# Mutating a nanobody against a bacterial DUF1844 protein

The starting design was a 119-residue nanobody seated on a mostly helical face of a bacterial DUF1844 domain-containing protein.

Target: MTDDKKAHTEDAGGKPQTSGSPPLPTINFATFIFSLNSSALVQLGMMEDPMTGQKTKNLPMAKQTIDVISMLEEKTRGNLDGDEAAMIKNILYDLRILYVKEKG

Starting design: EVQLVESGGGVVQPGGSLRLSCAASGFTLSEQPMSWVRQAPGKGPEWVSWITGISGFAFYADSVKGRFTISRDNSKNTLYLQMNSLRPEDTALYYCATDLGPFGGFRSSSQGTLVTVSS

Folding the sequences together gives this model.
């Protein structure tokens, strides 16, 4: 019997949305890295930019974001659990393939 | 236009199972990372699970490891979340999303799908 109590008023957050209004999720290493991955994909033109609704490439920025992720992998080497280490390696592999493909 | 439509929520008892679906249109799901996010009443959003685009690598929040499995069916352009051994604290609105950057918001589905775990 838990939860119908919520009627404690509260309320608001029923749905996430457009940024800014609802609280953002707690950040940890994994969510930070996959957020950087998503930024790189937007910059590669693979996902729509949420501000404009369009796909546009910004290869210099994509490279910078990939380099940030690469630097983080180097600085954390030996200090990640197995899941985290596998995640960042797979992200870098995917992004580097896509970057080369989009660079042309 | 990109659209994400979730389904599969409902009411289950503790220990039960549900499978959520997120049908994507307007993009090829296997080329982009996708995540499941949940928001319990009165709480902020909580990232639950994530899958990469090309390699299909899956990663999970500690609170759900071993109980939830993210997957996708590329022929149906659909993302799934299999939820087993559900607990009352898993009660939340679940939605699929793509994360847009450390300071950007999530691109969420229009509604999400509600999961209620109660006896």

Residues are numbered sequentially along each chain, not by an antibody scheme. All structures and outcomes came from computation rather than experiment.

The binder's W47, W50, F57 and F59 covered a largely hydrophobic patch that included target F34, M87 and I91. Binder S55 hydrogen-bonded to target D94, and binder K65 formed a salt bridge with target D83. Each design was made from, and compared with, the best so far, called the reference.

## Design 1: P33L+I54K

Binder P33 rested against target L41, and binder I54 against target D94 and L98. P33L+I54K left the predicted hold on the target looser than the reference's. No reliable pose emerged, so contacts could not show whether the larger leucine or the charged lysine was responsible.

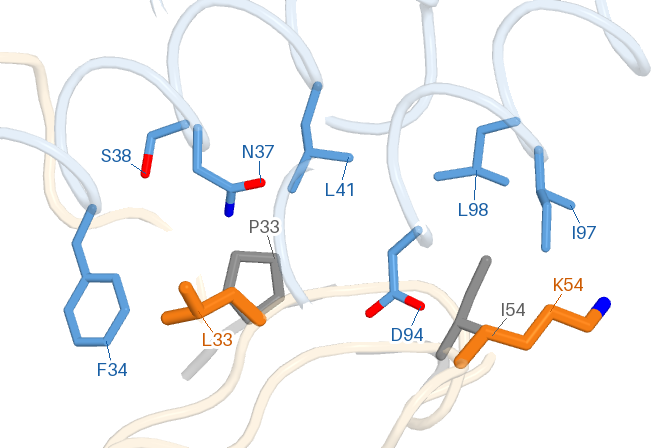
P33L+I54K near target L41, D94 and L98, with old side chains gray, new ones orange and target residues blue. Each close-up shows one of several predicted models, with close polar atoms joined by dashes; the text counts only contacts that most of the models share.

## Design 2: F57L

The ring of binder F57 lay across target A86, M87 and N90. With F57L in place, the modelled binder underperformed the reference. Its placement was uncertain, but leucine may have been too small to replace a flat ring on this helix.

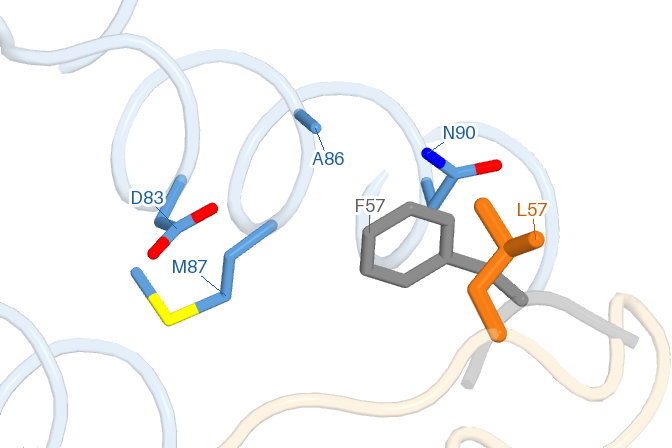
F57L beside target A86, M87 and N90.

## Design 3: I54Y+F59S

Binder I54 touched target D94 and L98, while binder F59 spanned target A30, D83, E84 and M87. After I54Y+F59S, the binder was predicted to bind more loosely. The model gave no dependable pose. Crowding by tyrosine and the loss of a broad aromatic contact were both plausible causes.

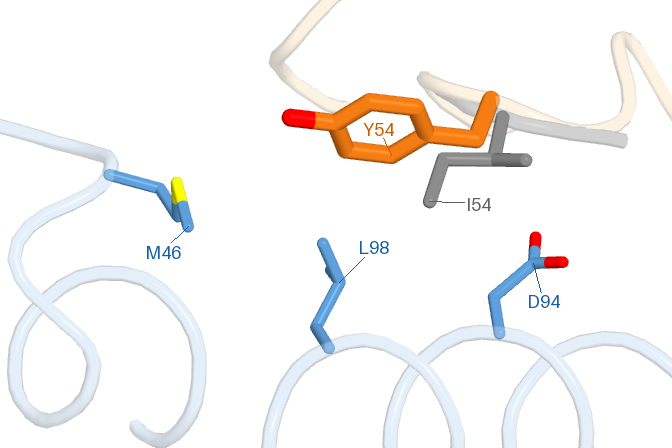
I54Y beside target M46, D94 and L98.

## Design 4: Q32I+P102L

Binder Q32 met target M47, and binder P102 sat against target F32, S35 and L36. Given Q32I+P102L, predicted binding rose, and this design became the reference.

Binder I32 kept target M47, and binder L102 kept target F32 and S35. In a shifted pose, binder E31 gained a salt bridge to target K101, binder I54 reached target I97, and binder S55 hydrogen-bonded to target N90, although binder D99 left target F34. Isoleucine may suit methionine better than polar glutamine does, but neither mutation was tested alone.

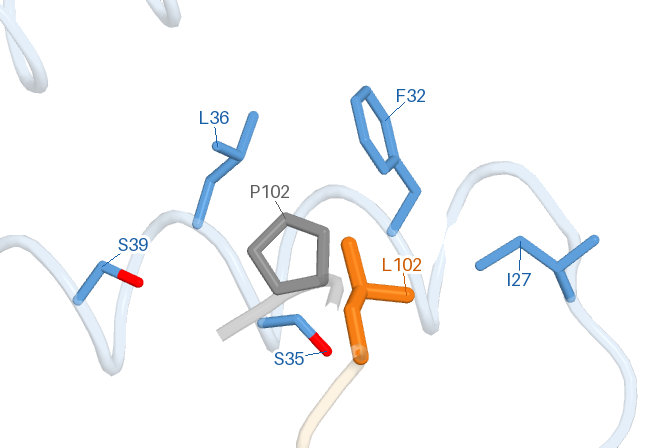
P102L beside target F32, S35 and L36.

## Design 5: E31D+S55T

Binder E31 lay against target M46 and L98 while pairing with K101, and binder S55 hydrogen-bonded to target N90 and D94. E31D+S55T loosened the computed hold relative to the reference.

The pose moved, and binder D31 only grazed target M46 and L98, without the salt bridge. Binder T55 kept the hydrogen bonds but leaned on target Y93 and D94. Aspartate's shorter reach or threonine's extra methyl could have caused the setback.

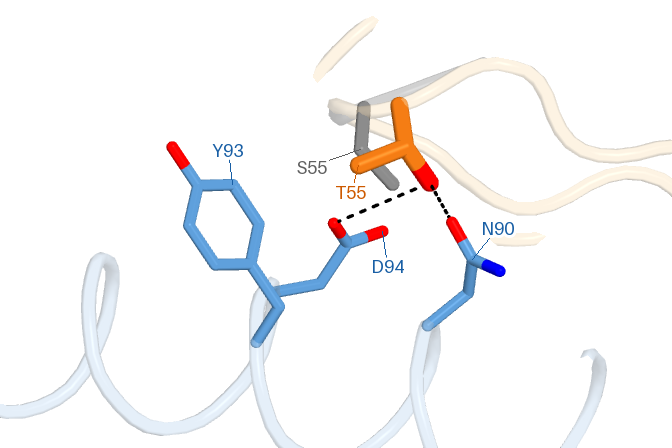
S55T beside target N90, Y93 and D94.

## Design 6: F57H+T98S

Binder F57 covered target A86, M87 and N90, whereas binder T98 only brushed target M47. With F57H+T98S in place, the binder was predicted to fall far short of the reference.

Binder H57 hydrogen-bonded to target N90 but gave up A86 and M87, and binder S98 made only faint contact. As the pose shifted, binder F59 lost target A30 and binder L102 lost target F32. Together with F57L, this suggested a need for a large nonpolar ring, though T98S may have contributed.

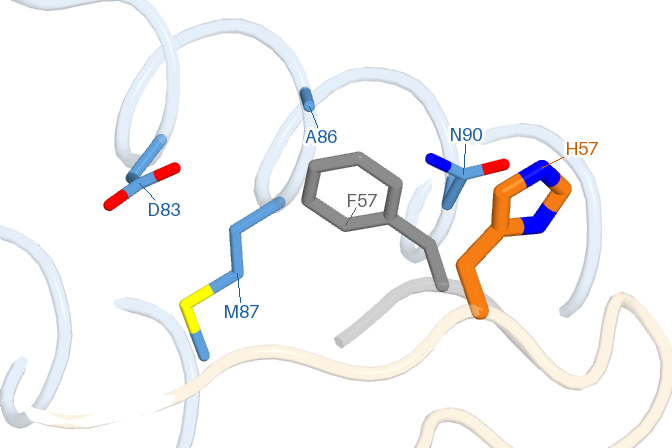
F57H beside target A86, M87 and N90.

## Design 7: E31D+P33A

Binder E31 contacted target M46, L98 and K101, and binder P33 touched target L41. After E31D+P33A, the binder was expected to bind tighter, and both mutations entered the reference.

Binder D31 held target L98 and the K101 salt bridge. Binder A33 met target F34, and binder F103 settled onto target F32, S35 and L36. Removing proline may have let the loops seat better. E31D had now appeared in both a loss and a gain, leaving its own effect unresolved.

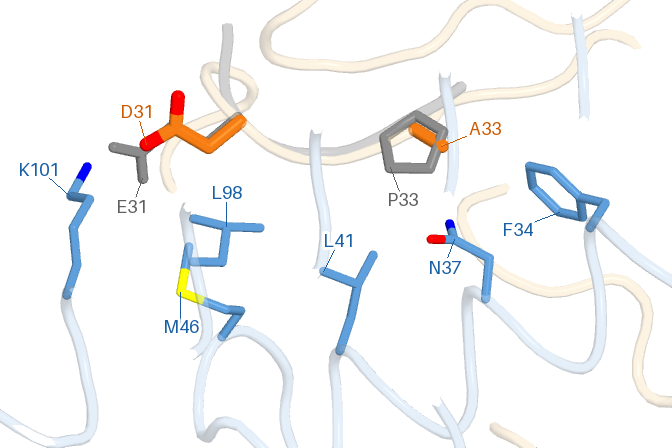
E31D+P33A beside target F34, L41, L98 and K101.

## Design 8: L100F

Binder L100 nestled against target T31 and F34. Given L100F, computed binding dropped. The new ring contacted target P25 instead, and binder D31 lost target L98. Phenylalanine probably did not fit leucine's place on the helix, and a loop contact seemed a poor exchange.

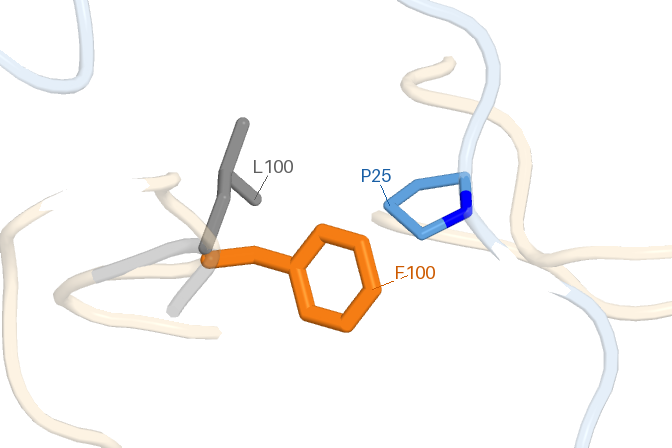
L100F near target P25, with the old binder laid onto the new pose.

## Design 9: I32E

Binder I32 sat against target L41 and M47. I32E left the predicted hold far looser than the reference's.

Glutamate retained only target M47, and the pose shifted. Binder D99 gained hydrogen bonds to target S35 and S38, but binder D31, S35 and W47 lost their packing with target L98, F34 and A30, respectively. A charge beside two hydrophobic side chains was probably costly to strip of water.

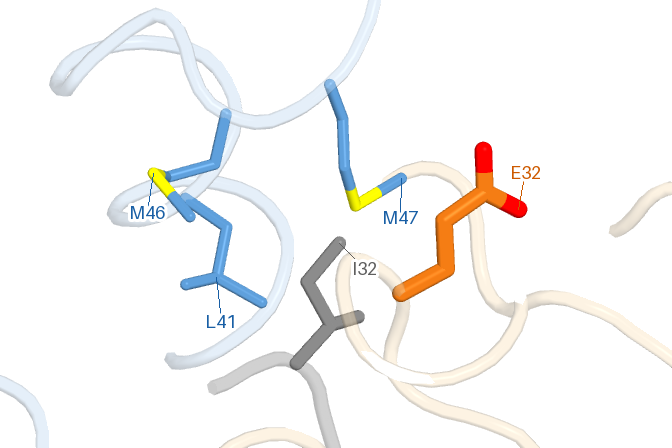
I32E beside target L41, M46 and M47.

## Design 10: I54K

Binder I54 pressed against target D94, I97 and L98, with a backbone hydrogen bond to D94. After I54K, the binder was predicted to bind much more loosely.

Of those contacts, only the backbone bond survived in the altered pose, and binder D31 also lost target L98. Despite the nearby acidic residue, lysine formed no salt bridge. This spot appeared to reward hydrophobic packing over charge pairing.

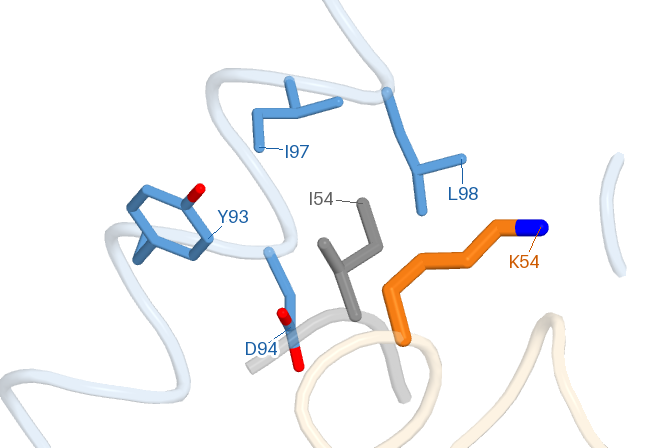
I54K beside target D94, I97 and L98.

## Design 11: G101V

Binder G101 made only glancing contact with target L24. Given G101V, modelled binding fell.

Valine scarcely reached target S35, yet the pose moved. Target F34 traded binder A33 and S35 for binder W47 and F59, and W47 left target A30. Glycine may have allowed a loop shape that branched valine could not adopt.

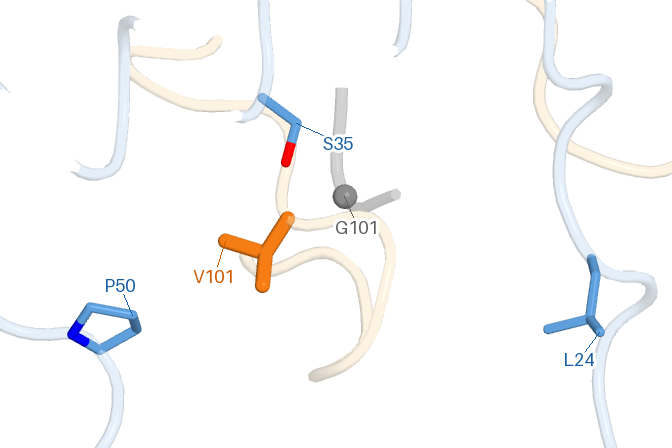
G101V near target L24, S35 and P50.

## Design 12: T52W+G53K

Binder T52 touched target I91, and the backbone of binder G53 hydrogen-bonded to target D94. With T52W+G53K in place, the modelled binder underperformed the reference by a wide margin. No trustworthy pose was available to explain this, though two large side chains may have crowded a loop lying close to the helix.

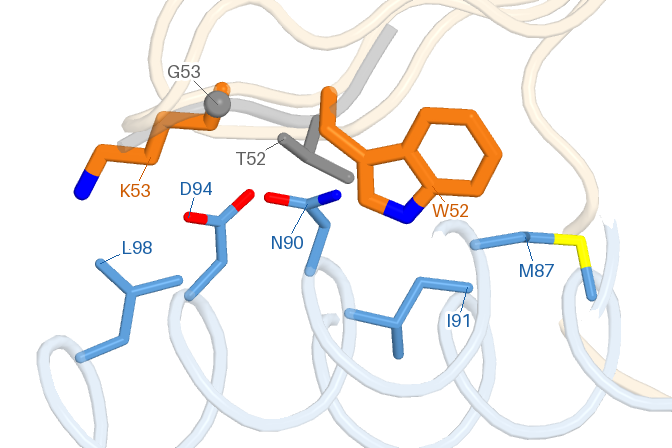
T52W+G53K near target N90, I91 and D94.

## Design 13: F103P+R107L

Binder F103 covered target F32, S35 and L36, while binder R107 skimmed target P22. After F103P+R107L, the binder was expected to bind far more loosely.

Neither new residue kept a consistent contact. Binder D31 also lost target L98, and binder T52 lost target I91. Removing the ring seemed the likelier cause, but the mutations were not separated.

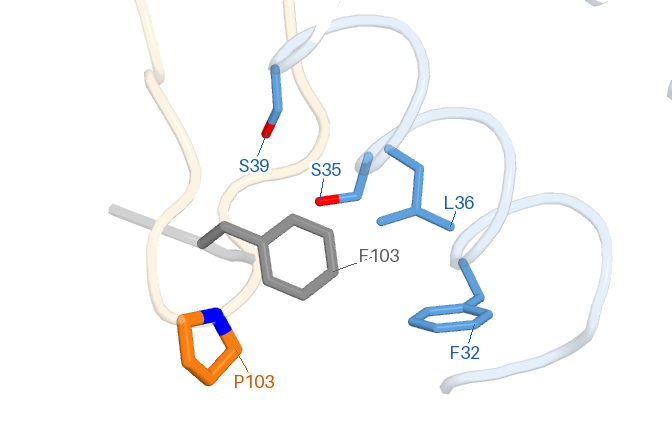
F103P beside target F32, S35 and L36.

## Design 14: S35A+G53H

Binder S35 touched target F34, and binder G53 made its backbone bond to target D94. Given S35A+G53H, predicted binding dropped sharply.

Binder A35 kept target F34. Binder H53 lay against target L41, D94 and L98 but lacked the backbone bond, while binder S55 lost target N90 and binder D31 lost target L98. New contacts with target S21, P22 and P25 did not compensate. Histidine may have displaced the hydrogen-bonding loop, although S35A could have shared the cost.

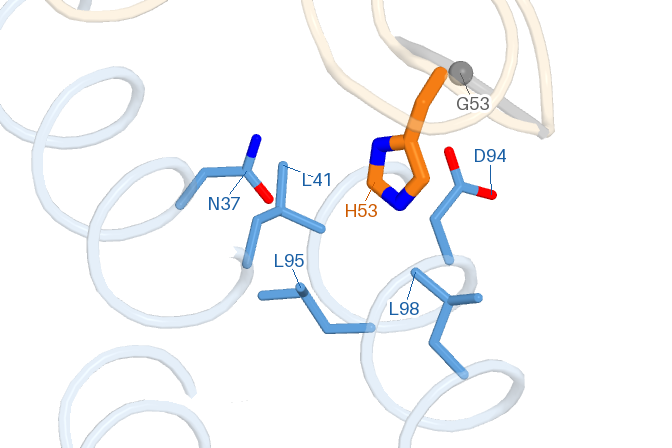
G53H beside target L41, D94 and L98.

## Design 15: L29F

Binder L29 had no consistent contact with the target. L29F left the computed hold tighter, and this design became the reference.

Binder F29 made no lasting contact either, but the pose shifted, bringing binder F27 onto target M47 and binder D31 onto target M46. The effect was probably indirect, with the larger side chain repositioning its loop.

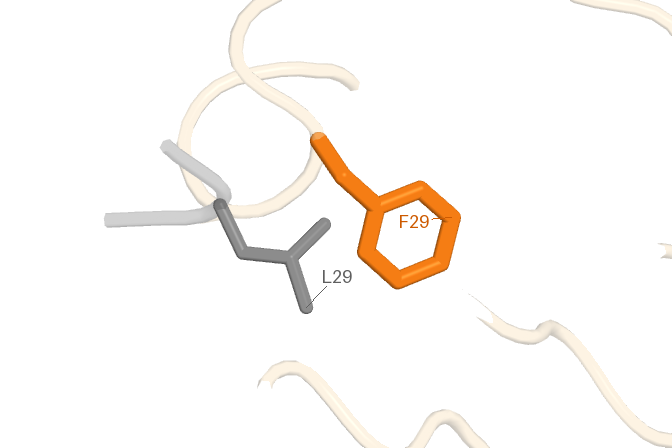
L29F, with no target residue close enough to be drawn.

## Design 16: R107Y+S108G

Binder R107 now rested on target P50, while binder S108 had no regular partner on the target. With R107Y+S108G in place, the binder was predicted to underperform the reference.

Binder Y107 only grazed target P23 and P25, and binder G108 stayed unengaged. In the shifted pose, binder V2 gained target M47 but binder T52 lost target I91. Lost packing or glycine's added flexibility might explain the decline.

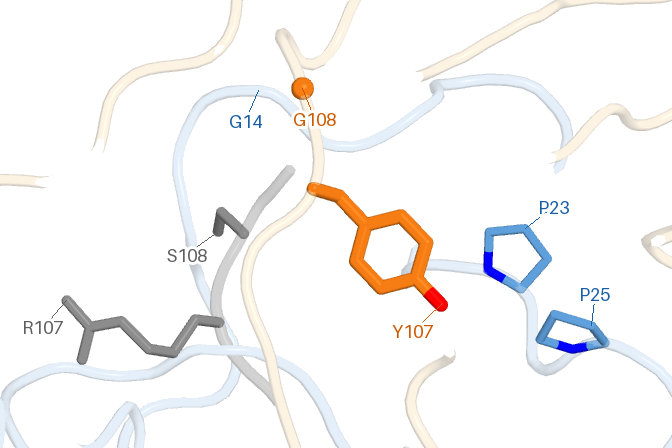
R107Y+S108G near target P23 and P25, with the old binder laid onto the new pose.

## The final design

The best design was design 15, which carried L29F+E31D+Q32I+P33A+P102L. It was predicted to bind far better than the start, and its interface was modelled with confidence.

Final design: EVQLVESGGGVVQPGGSLRLSCAASGFTFSDIAMSWVRQAPGKGPEWVSWITGISGFAFYADSVKGRFTISRDNSKNTLYLQMNSLRPEDTALYYCATDLGLFGGFRSSSQGTLVTVSS

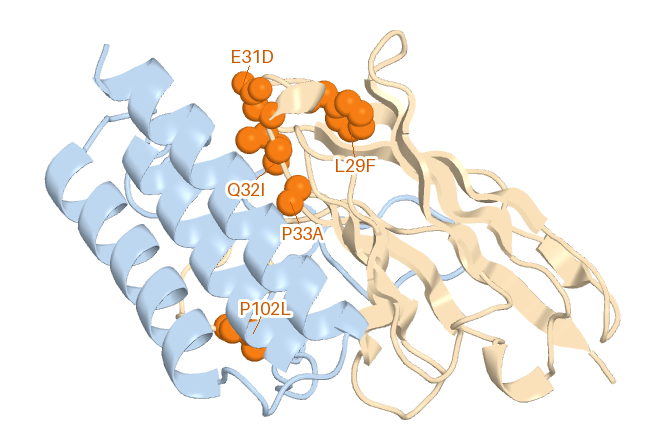
The final complex, with the target pale blue, the binder pale orange and side chains that differ from the start as orange spheres.

## What this target wants from a binder

The predictions favored broad hydrophobic cover of the target's helices. Binder W47, W50, F57 and F59 supplied aromatic rings around target A30, F34, M87 and I91, though the tryptophans were never varied. Binder F103 added a ring against target F32 and L36. Aliphatic side chains suited binder I32 against target L41 and M47, binder I54 against target I97 and L98, and binder L100 against target T31 and F34.

The favored polar contacts were hydrogen bonds from binder G53, I54 and S55 to target D94, another from binder S55 to target N90, and salt bridges from binder D31 and K65 to target K101 and D83, respectively. Binder F29 appeared to help indirectly, while binder A33 and L102 were favored only as parts of pairs.

The predictions argued against charge at binder positions 32 and 54, a ring at 100 and valine in place of G101. They also disfavored replacing binder F57 and, on the evidence of paired mutations only, enlarging positions 52 and 53 or removing the rings at 59 and 103. New contacts elsewhere did not rescue designs that gave up the packing of binder D31 against target L98.